# Side-chain swaps in a minibinder for Kutzneria LigA

A glycine, the only amino acid without a side chain, sits between an alanine and a leucine in one strand of this site on the LigA protein from Kutzneria. Nearby loops offer several acidic residues, a proline and a phenylalanine.

Target sequence: MTGFEAVAVLRGFDKTSRATRDAINEVVREQGGHIIDVTPVPGLGELASVPAADLVVATNRSLAAAAERCAAYWNVPAVVLGDGVGEHGRLVRTRQPAVSVTRDGGGQDVVVRQLRLLGPVTWSDGSAPARPAEELVLKPTIAGMVVTATYAGTTVTRPASRMIEVEITDEVVAEIDGHAGLVSSGRYEARPTTRPVCRVAVNG

Starting minibinder, 80 residues: DEEAFEELIGYLQYAKKAYEERGNPKAVKAYIKYVVSKIFGKNLSDDLLDQLLFLVINGFSENGVSEETRQKVRDIVASA

All structures and binding outcomes here are computed estimates, with no measurement behind them. Each mutant carries one or more swaps in the binder and is compared with the baseline, the best design so far, from which it is made.

## Helices 1 and 2 against the target's strands and loops

What happens when G10F in helix 1 is combined with A27V and Y34W in helix 2?

Result: The mutant is predicted to be strongly deleterious and is dropped. In the baseline, G10 grazes target F13 and A27 rests against target E171, while Y34 lies on target L118, V173 and A180 and hydrogen-bonds to E175. All three replacements are larger, so crowding is plausible, but the mutant cannot be placed reliably and no single swap can be blamed.

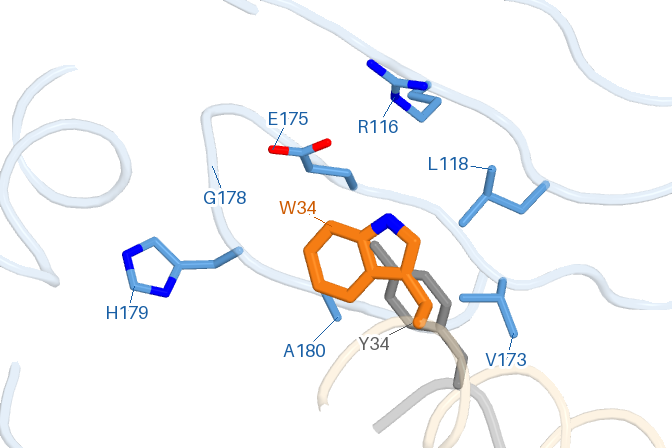
Y34W is shown near target L118, V173, E175 and A180, with the old side chain gray, the new one orange and target residues blue. In every panel, a dashed line is a polar contact in that particular model; the text counts only contacts that most of the models share.

How does the binder fare with E7D in helix 1 plus V28R and A30L in helix 2?

Result: The prediction is neutral, so the baseline stands. Three positions that had little or no contact now engage the target: D7 forms a salt bridge with target R11 and leans on F13, R28 pairs with target E171, and L30 meets target V173. However, binder R22 loses its packing and binder N24 its hydrogen bond to target E171, which may cancel the gains.

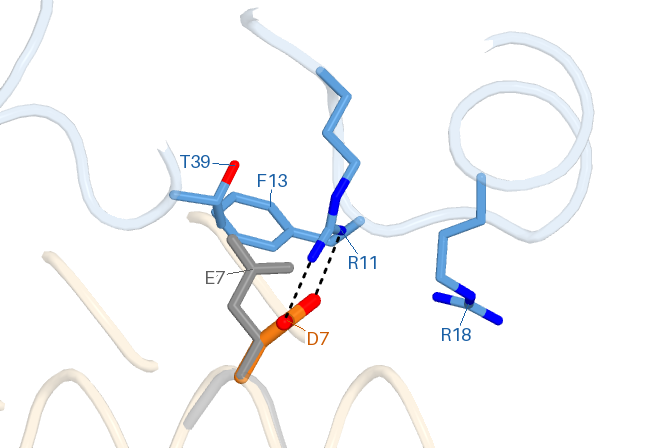
E7D is shown near target R11 and F13, with the old binder laid onto the new pose.

What about E7M, A30I and Y31S together?

Result: This set is predicted to be deleterious. Positions 7 and 30 contribute little contact before or after. Binder Y31, in helix 2, covers target A180, G181 and L182, whereas serine touches only V173. Uncovering that strand is a likely cost, though the swap is not isolated.

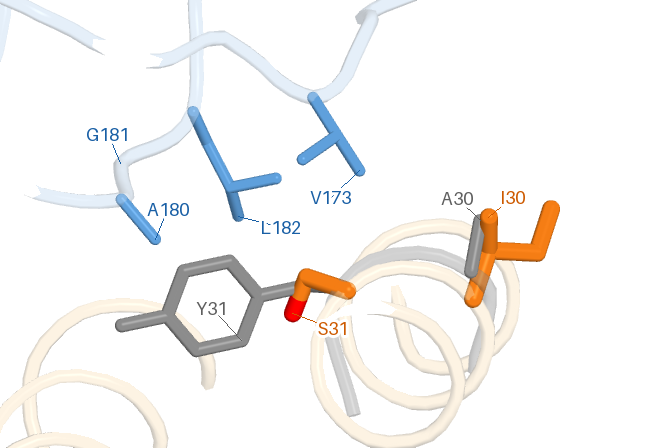
Y31S and A30I are shown with target V173, A180, G181 and L182.

What do Y14T, A27R and Y31L do as a group?

Result: They are predicted to be deleterious, and the starting design remains the baseline. In helix 1, T14 still meets target P40 but lacks the tyrosine's hydrogen bond to target E46. R27 adds a salt bridge with target D170 and a bond to the E171 backbone, while binder N24 loses its bond to E171. L31 keeps the strand contacts and adds target V173. The new contacts apparently do not make up for what is removed, which includes two aromatic rings.

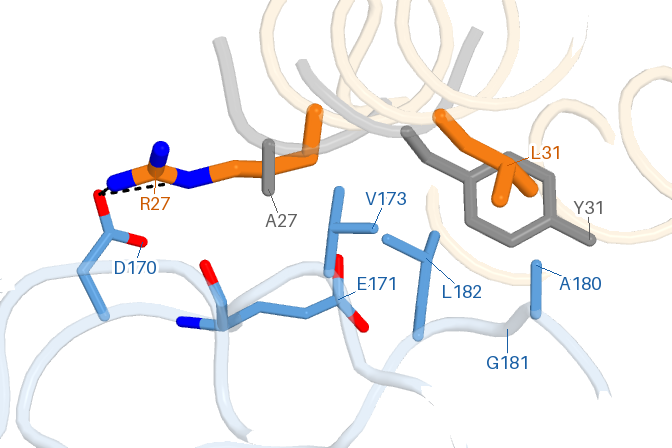
Y31L and A27R are shown with target D170, E171, V173 and A180 to L182.

## The acidic loop of the target

Does K26R, early in helix 2, change anything?

Result: The swap is predicted to be beneficial and enters the baseline. Lysine only brushes target D170, whereas arginine lies against it, forms a salt bridge and hydrogen-bonds to the E171 backbone. Its broad guanidinium group can engage both at once, which may explain the gain. Binder Y14 also picks up target G181 and the L182 backbone, and binder Y31 reaches target V173.

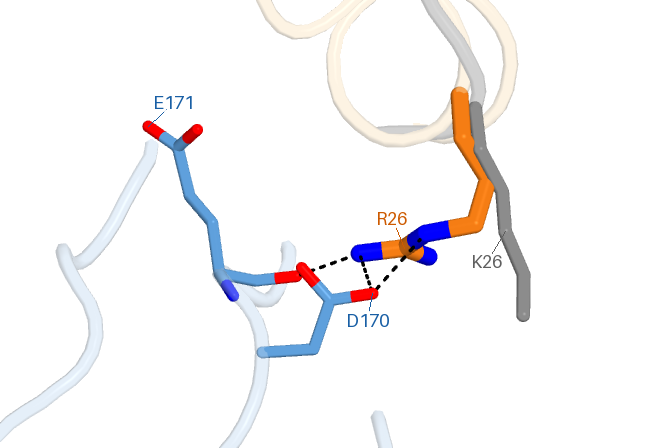
K26R is shown beside target D170 and E171.

What is the effect of R22M in helix 1?

Result: It is predicted to be neutral, and R22 stays. Arginine's salt bridges with target E46 and E171 give way to methionine's packing against E171 and L182. Nonpolar contact seems able to stand in for charge pairing here.

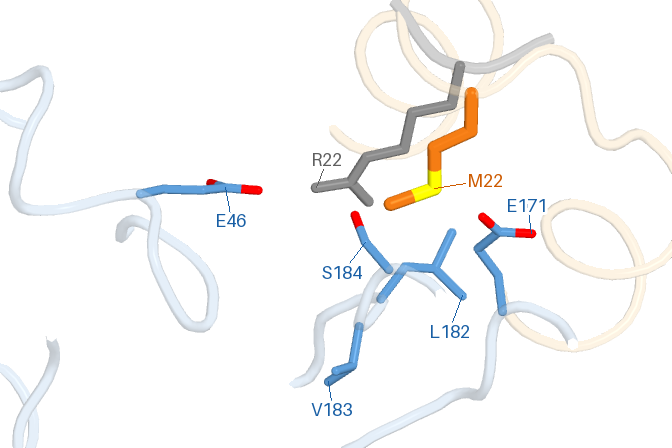
R22M is shown with target E46, E171 and L182.

## The strand face and its flanks

How do A27H, Y34I and V35I, all in helix 2, compare with the baseline?

Result: A strongly deleterious effect is predicted. Beforehand, A27 sits against target E171, V35 skims target A180, and Y34 hydrogen-bonds to target R116 and E175 while covering L118, V173 and A180. An isoleucine side chain cannot make those bonds, but without a trustworthy model of the mutant complex the cause stays uncertain.

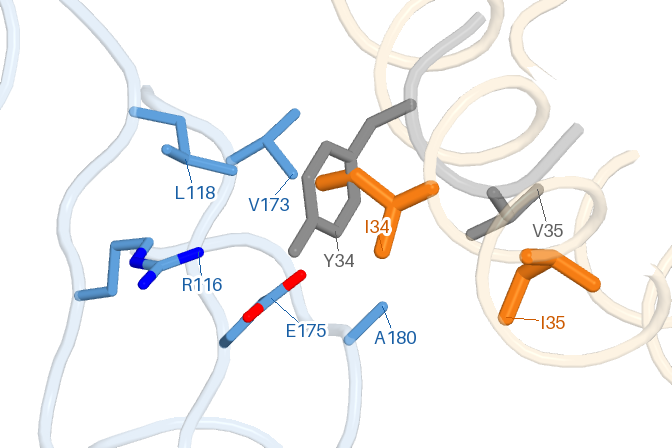
Y34I and V35I are shown with target R116, L118, V173, E175 and A180.

And what of E6K and R22A in helix 1, joined by Y34L?

Result: This mutant is also predicted to be strongly deleterious, and its position on the target is unclear. E6 has only glancing contact with target F13 and D14, but alanine cannot form the salt bridges of binder R22, nor leucine the hydrogen bonds of Y34. All three mutants lacking Y34 fall far behind, which implicates the tyrosine without isolating it.

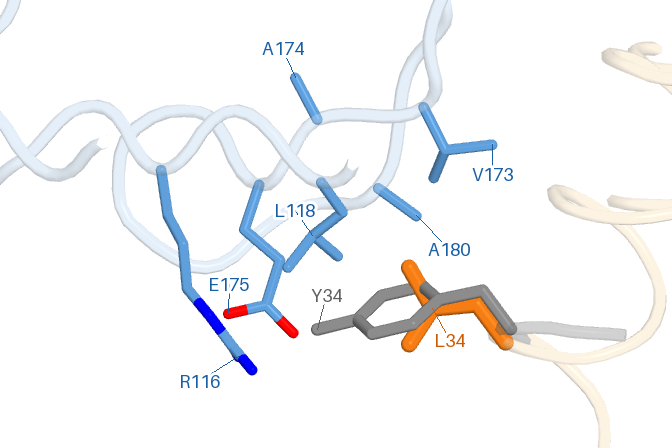
Y34L is shown with target R116, L118, V173, E175 and A180.

## Helix 1 and the loop after it

What does Y14K do on its own?

Result: The prediction is deleterious. Y14 lies against target P40 and G181 and hydrogen-bonds to E46 and the L182 backbone. Lysine keeps only P40 and adds a bond to the target's V41 backbone, while binder R22, N24 and Y31 each lose a polar contact. The tyrosine probably helps seat the binder by spanning loop and strand, which neither lysine nor the earlier threonine does.

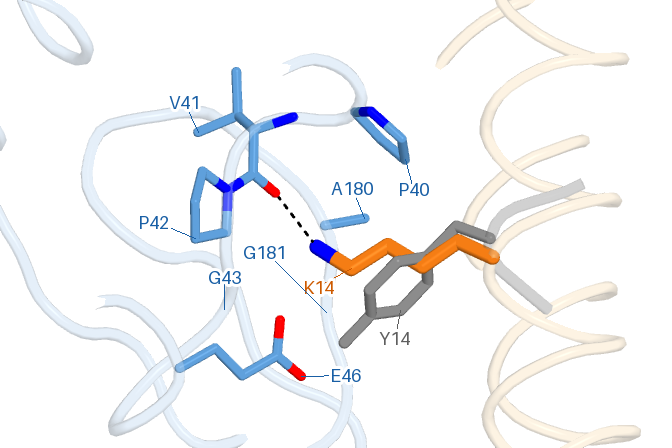
Y14K is shown with target P40, V41, E46 and G181.

How does the binder's loop respond to N24Y?

Result: This single swap is predicted to be strongly deleterious. Asparagine hydrogen-bonds to target D170 and E171, while tyrosine finds no lasting contact. Since an earlier neutral mutant also loses the E171 bond, that loss alone is unlikely to be the cause. The bulky ring may also fit poorly in the turn between the helices.

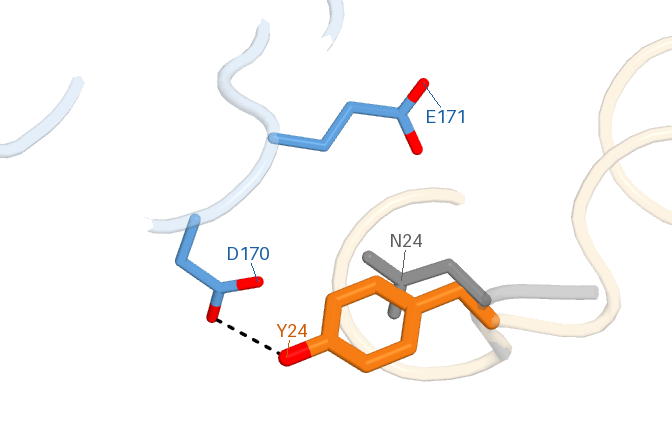
N24Y is shown beside target D170 and E171.

What comes of shortening an acidic side chain in helix 1 with E6D?

Result: E6D is predicted to be beneficial and joins K26R in the baseline. Glutamate hardly meets target F13 and D14, whereas aspartate rests against D14. That also brings two negative charges close together, so the contacts do not readily explain the gain.

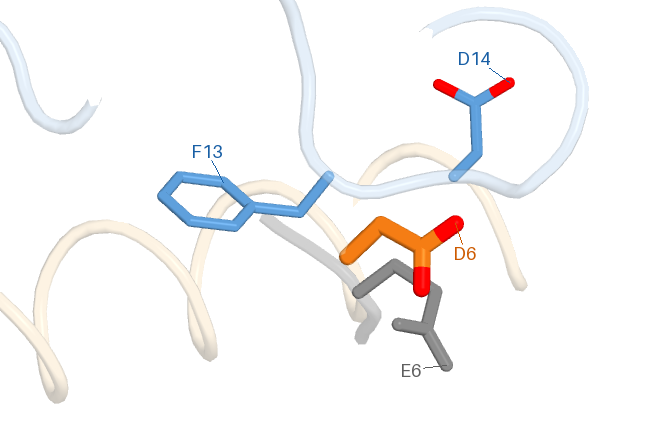
E6D is shown beside target F13 and D14.

## The strand around target G181

What happens with Y31I alone?

Result: It is predicted to be deleterious. Isoleucine touches the same target residues as tyrosine, V173, A180, G181 and L182, but loses the hydrogen bond to the A180 backbone. Either that bond or shape could matter, since a flat ring can lie over a glycine more closely than a branched side chain can.

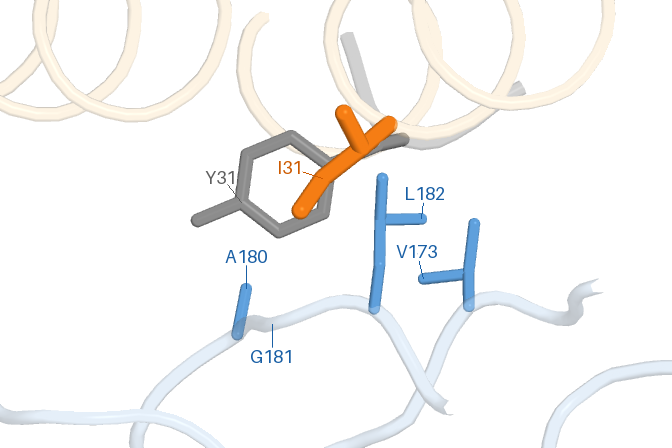
Y31I is shown with target V173, A180, G181 and L182.

Where does K17R in helix 1, with Y31F and K38Q in helix 2, leave the design?

Result: The combination is predicted to be beneficial, and all three swaps carry forward. R17 reaches target P40, where lysine had no persistent contact. F31 keeps the tyrosine's packing without its hydrogen bond. Q38 gives up a salt bridge with target E175 and a bond to the G178 backbone. Credit cannot be divided, but the outcome suggests that Y31I suffers more from losing the ring than the hydroxyl.

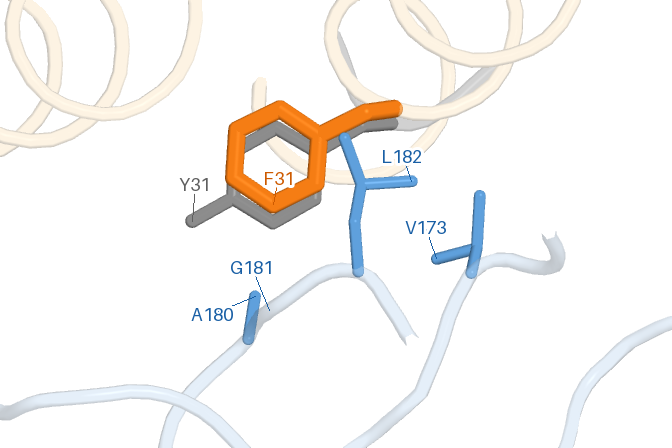
Y31F is shown with target V173, A180, G181 and L182.

## Target D170 and the loop around P40

What does the reverse swap, R26K, do in this baseline?

Result: A neutral effect is predicted, and R26 is retained. Lysine loses the bond to the target's E171 backbone but keeps the salt bridge with D170, and binder R22 regains its pairing with target E46. The starting design's lysine lacks the D170 bridge, so making it may matter more than which basic residue does so.

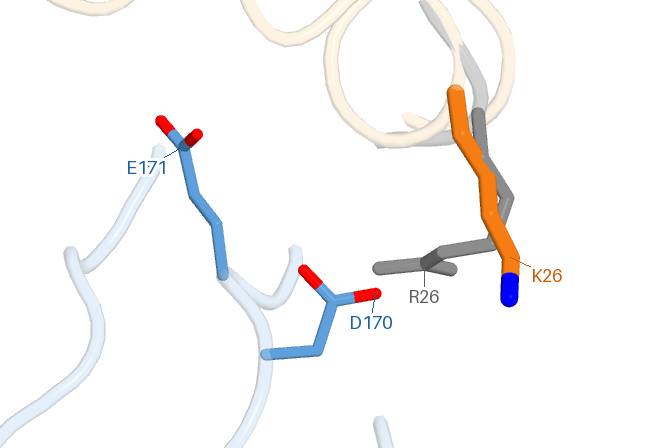
R26K is shown beside target D170 and E171.

How about an aromatic side chain there, R26W?

Result: Tryptophan is predicted to be deleterious. It makes no stable target contact, forfeiting arginine's salt bridge and backbone bond, and binder N24 loses its bond to target D170. Binder R22 again pairs with target E46, seemingly too little to compensate. The acidic loop appears to prefer a positive partner.

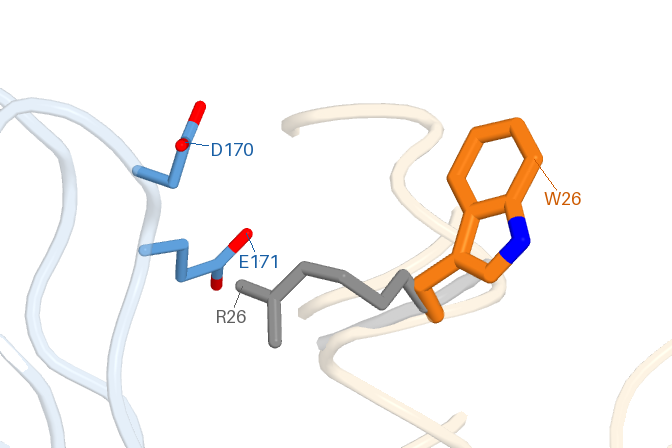
R26W is shown beside target D170 and E171.

What follows from combining G10F, R26K and F31Y?

Result: The mutant is predicted to be strongly deleterious, and the baseline holds. Where glycine only skims target F13 and P40, F10 presses against F13, T39, P40 and V41. K26 scarcely reaches target D170, Y31 keeps the strand packing, and binder Y14 loses its bond to target E46. The new ring may wedge helix 1 out of place. That fits both G10F mutants, though each carries other swaps.

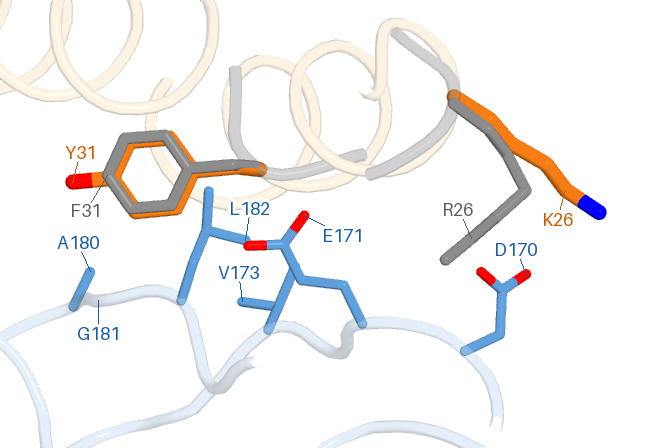
F31Y and R26K are shown with target D170, E171, V173 and A180 to L182.

## The whole interface

The best design carries E6D, K17R, K26R, Y31F and K38Q. It is predicted to be far better than the start, and its interface is modelled with confidence.

Final sequence: DEEAFDELIGYLQYAKRAYEERGNPRAVKAFIKYVVSQIFGKNLSDDLLDQLLFLVINGFSENGVSEETRQKVRDIVASA

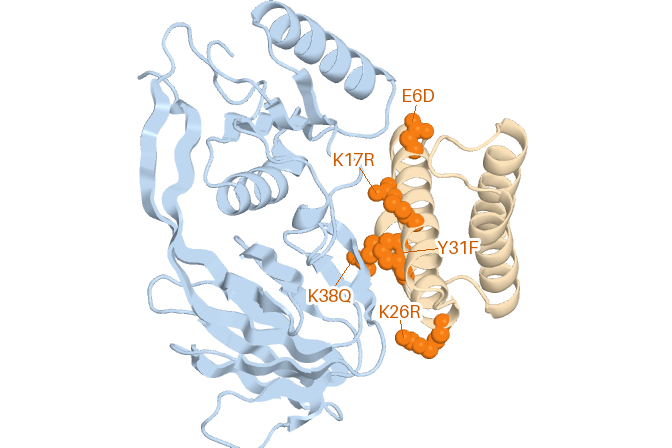
The whole final complex is shown with the target pale blue, the binder pale orange and side chains that differ from the start as orange spheres.

The predictions favor a binder whose interface rests on three aromatic side chains. Y14 spans target P40, E46 and G181, a ring at position 31 covers the target strand from A180 to L182, and Y34 combines nonpolar packing with hydrogen bonds to target R116 and E175. Phenylalanine serves at 31, while the case for Y34 rests on combined swaps.

Facing the target's acidic loop, they favor asparagine at binder position 24 and a basic residue at 26 that reaches target D170, with arginine or methionine acceptable at 22. Aspartate is preferred to glutamate at binder position 6, for unclear reasons, and R17 and Q38 are supported only alongside F31.

The swaps to avoid are those that remove any of the three rings or put a large aromatic at 24 or 26, and probably those that put one in place of G10. Extra contacts at the edges are not expected to help when they displace existing ones.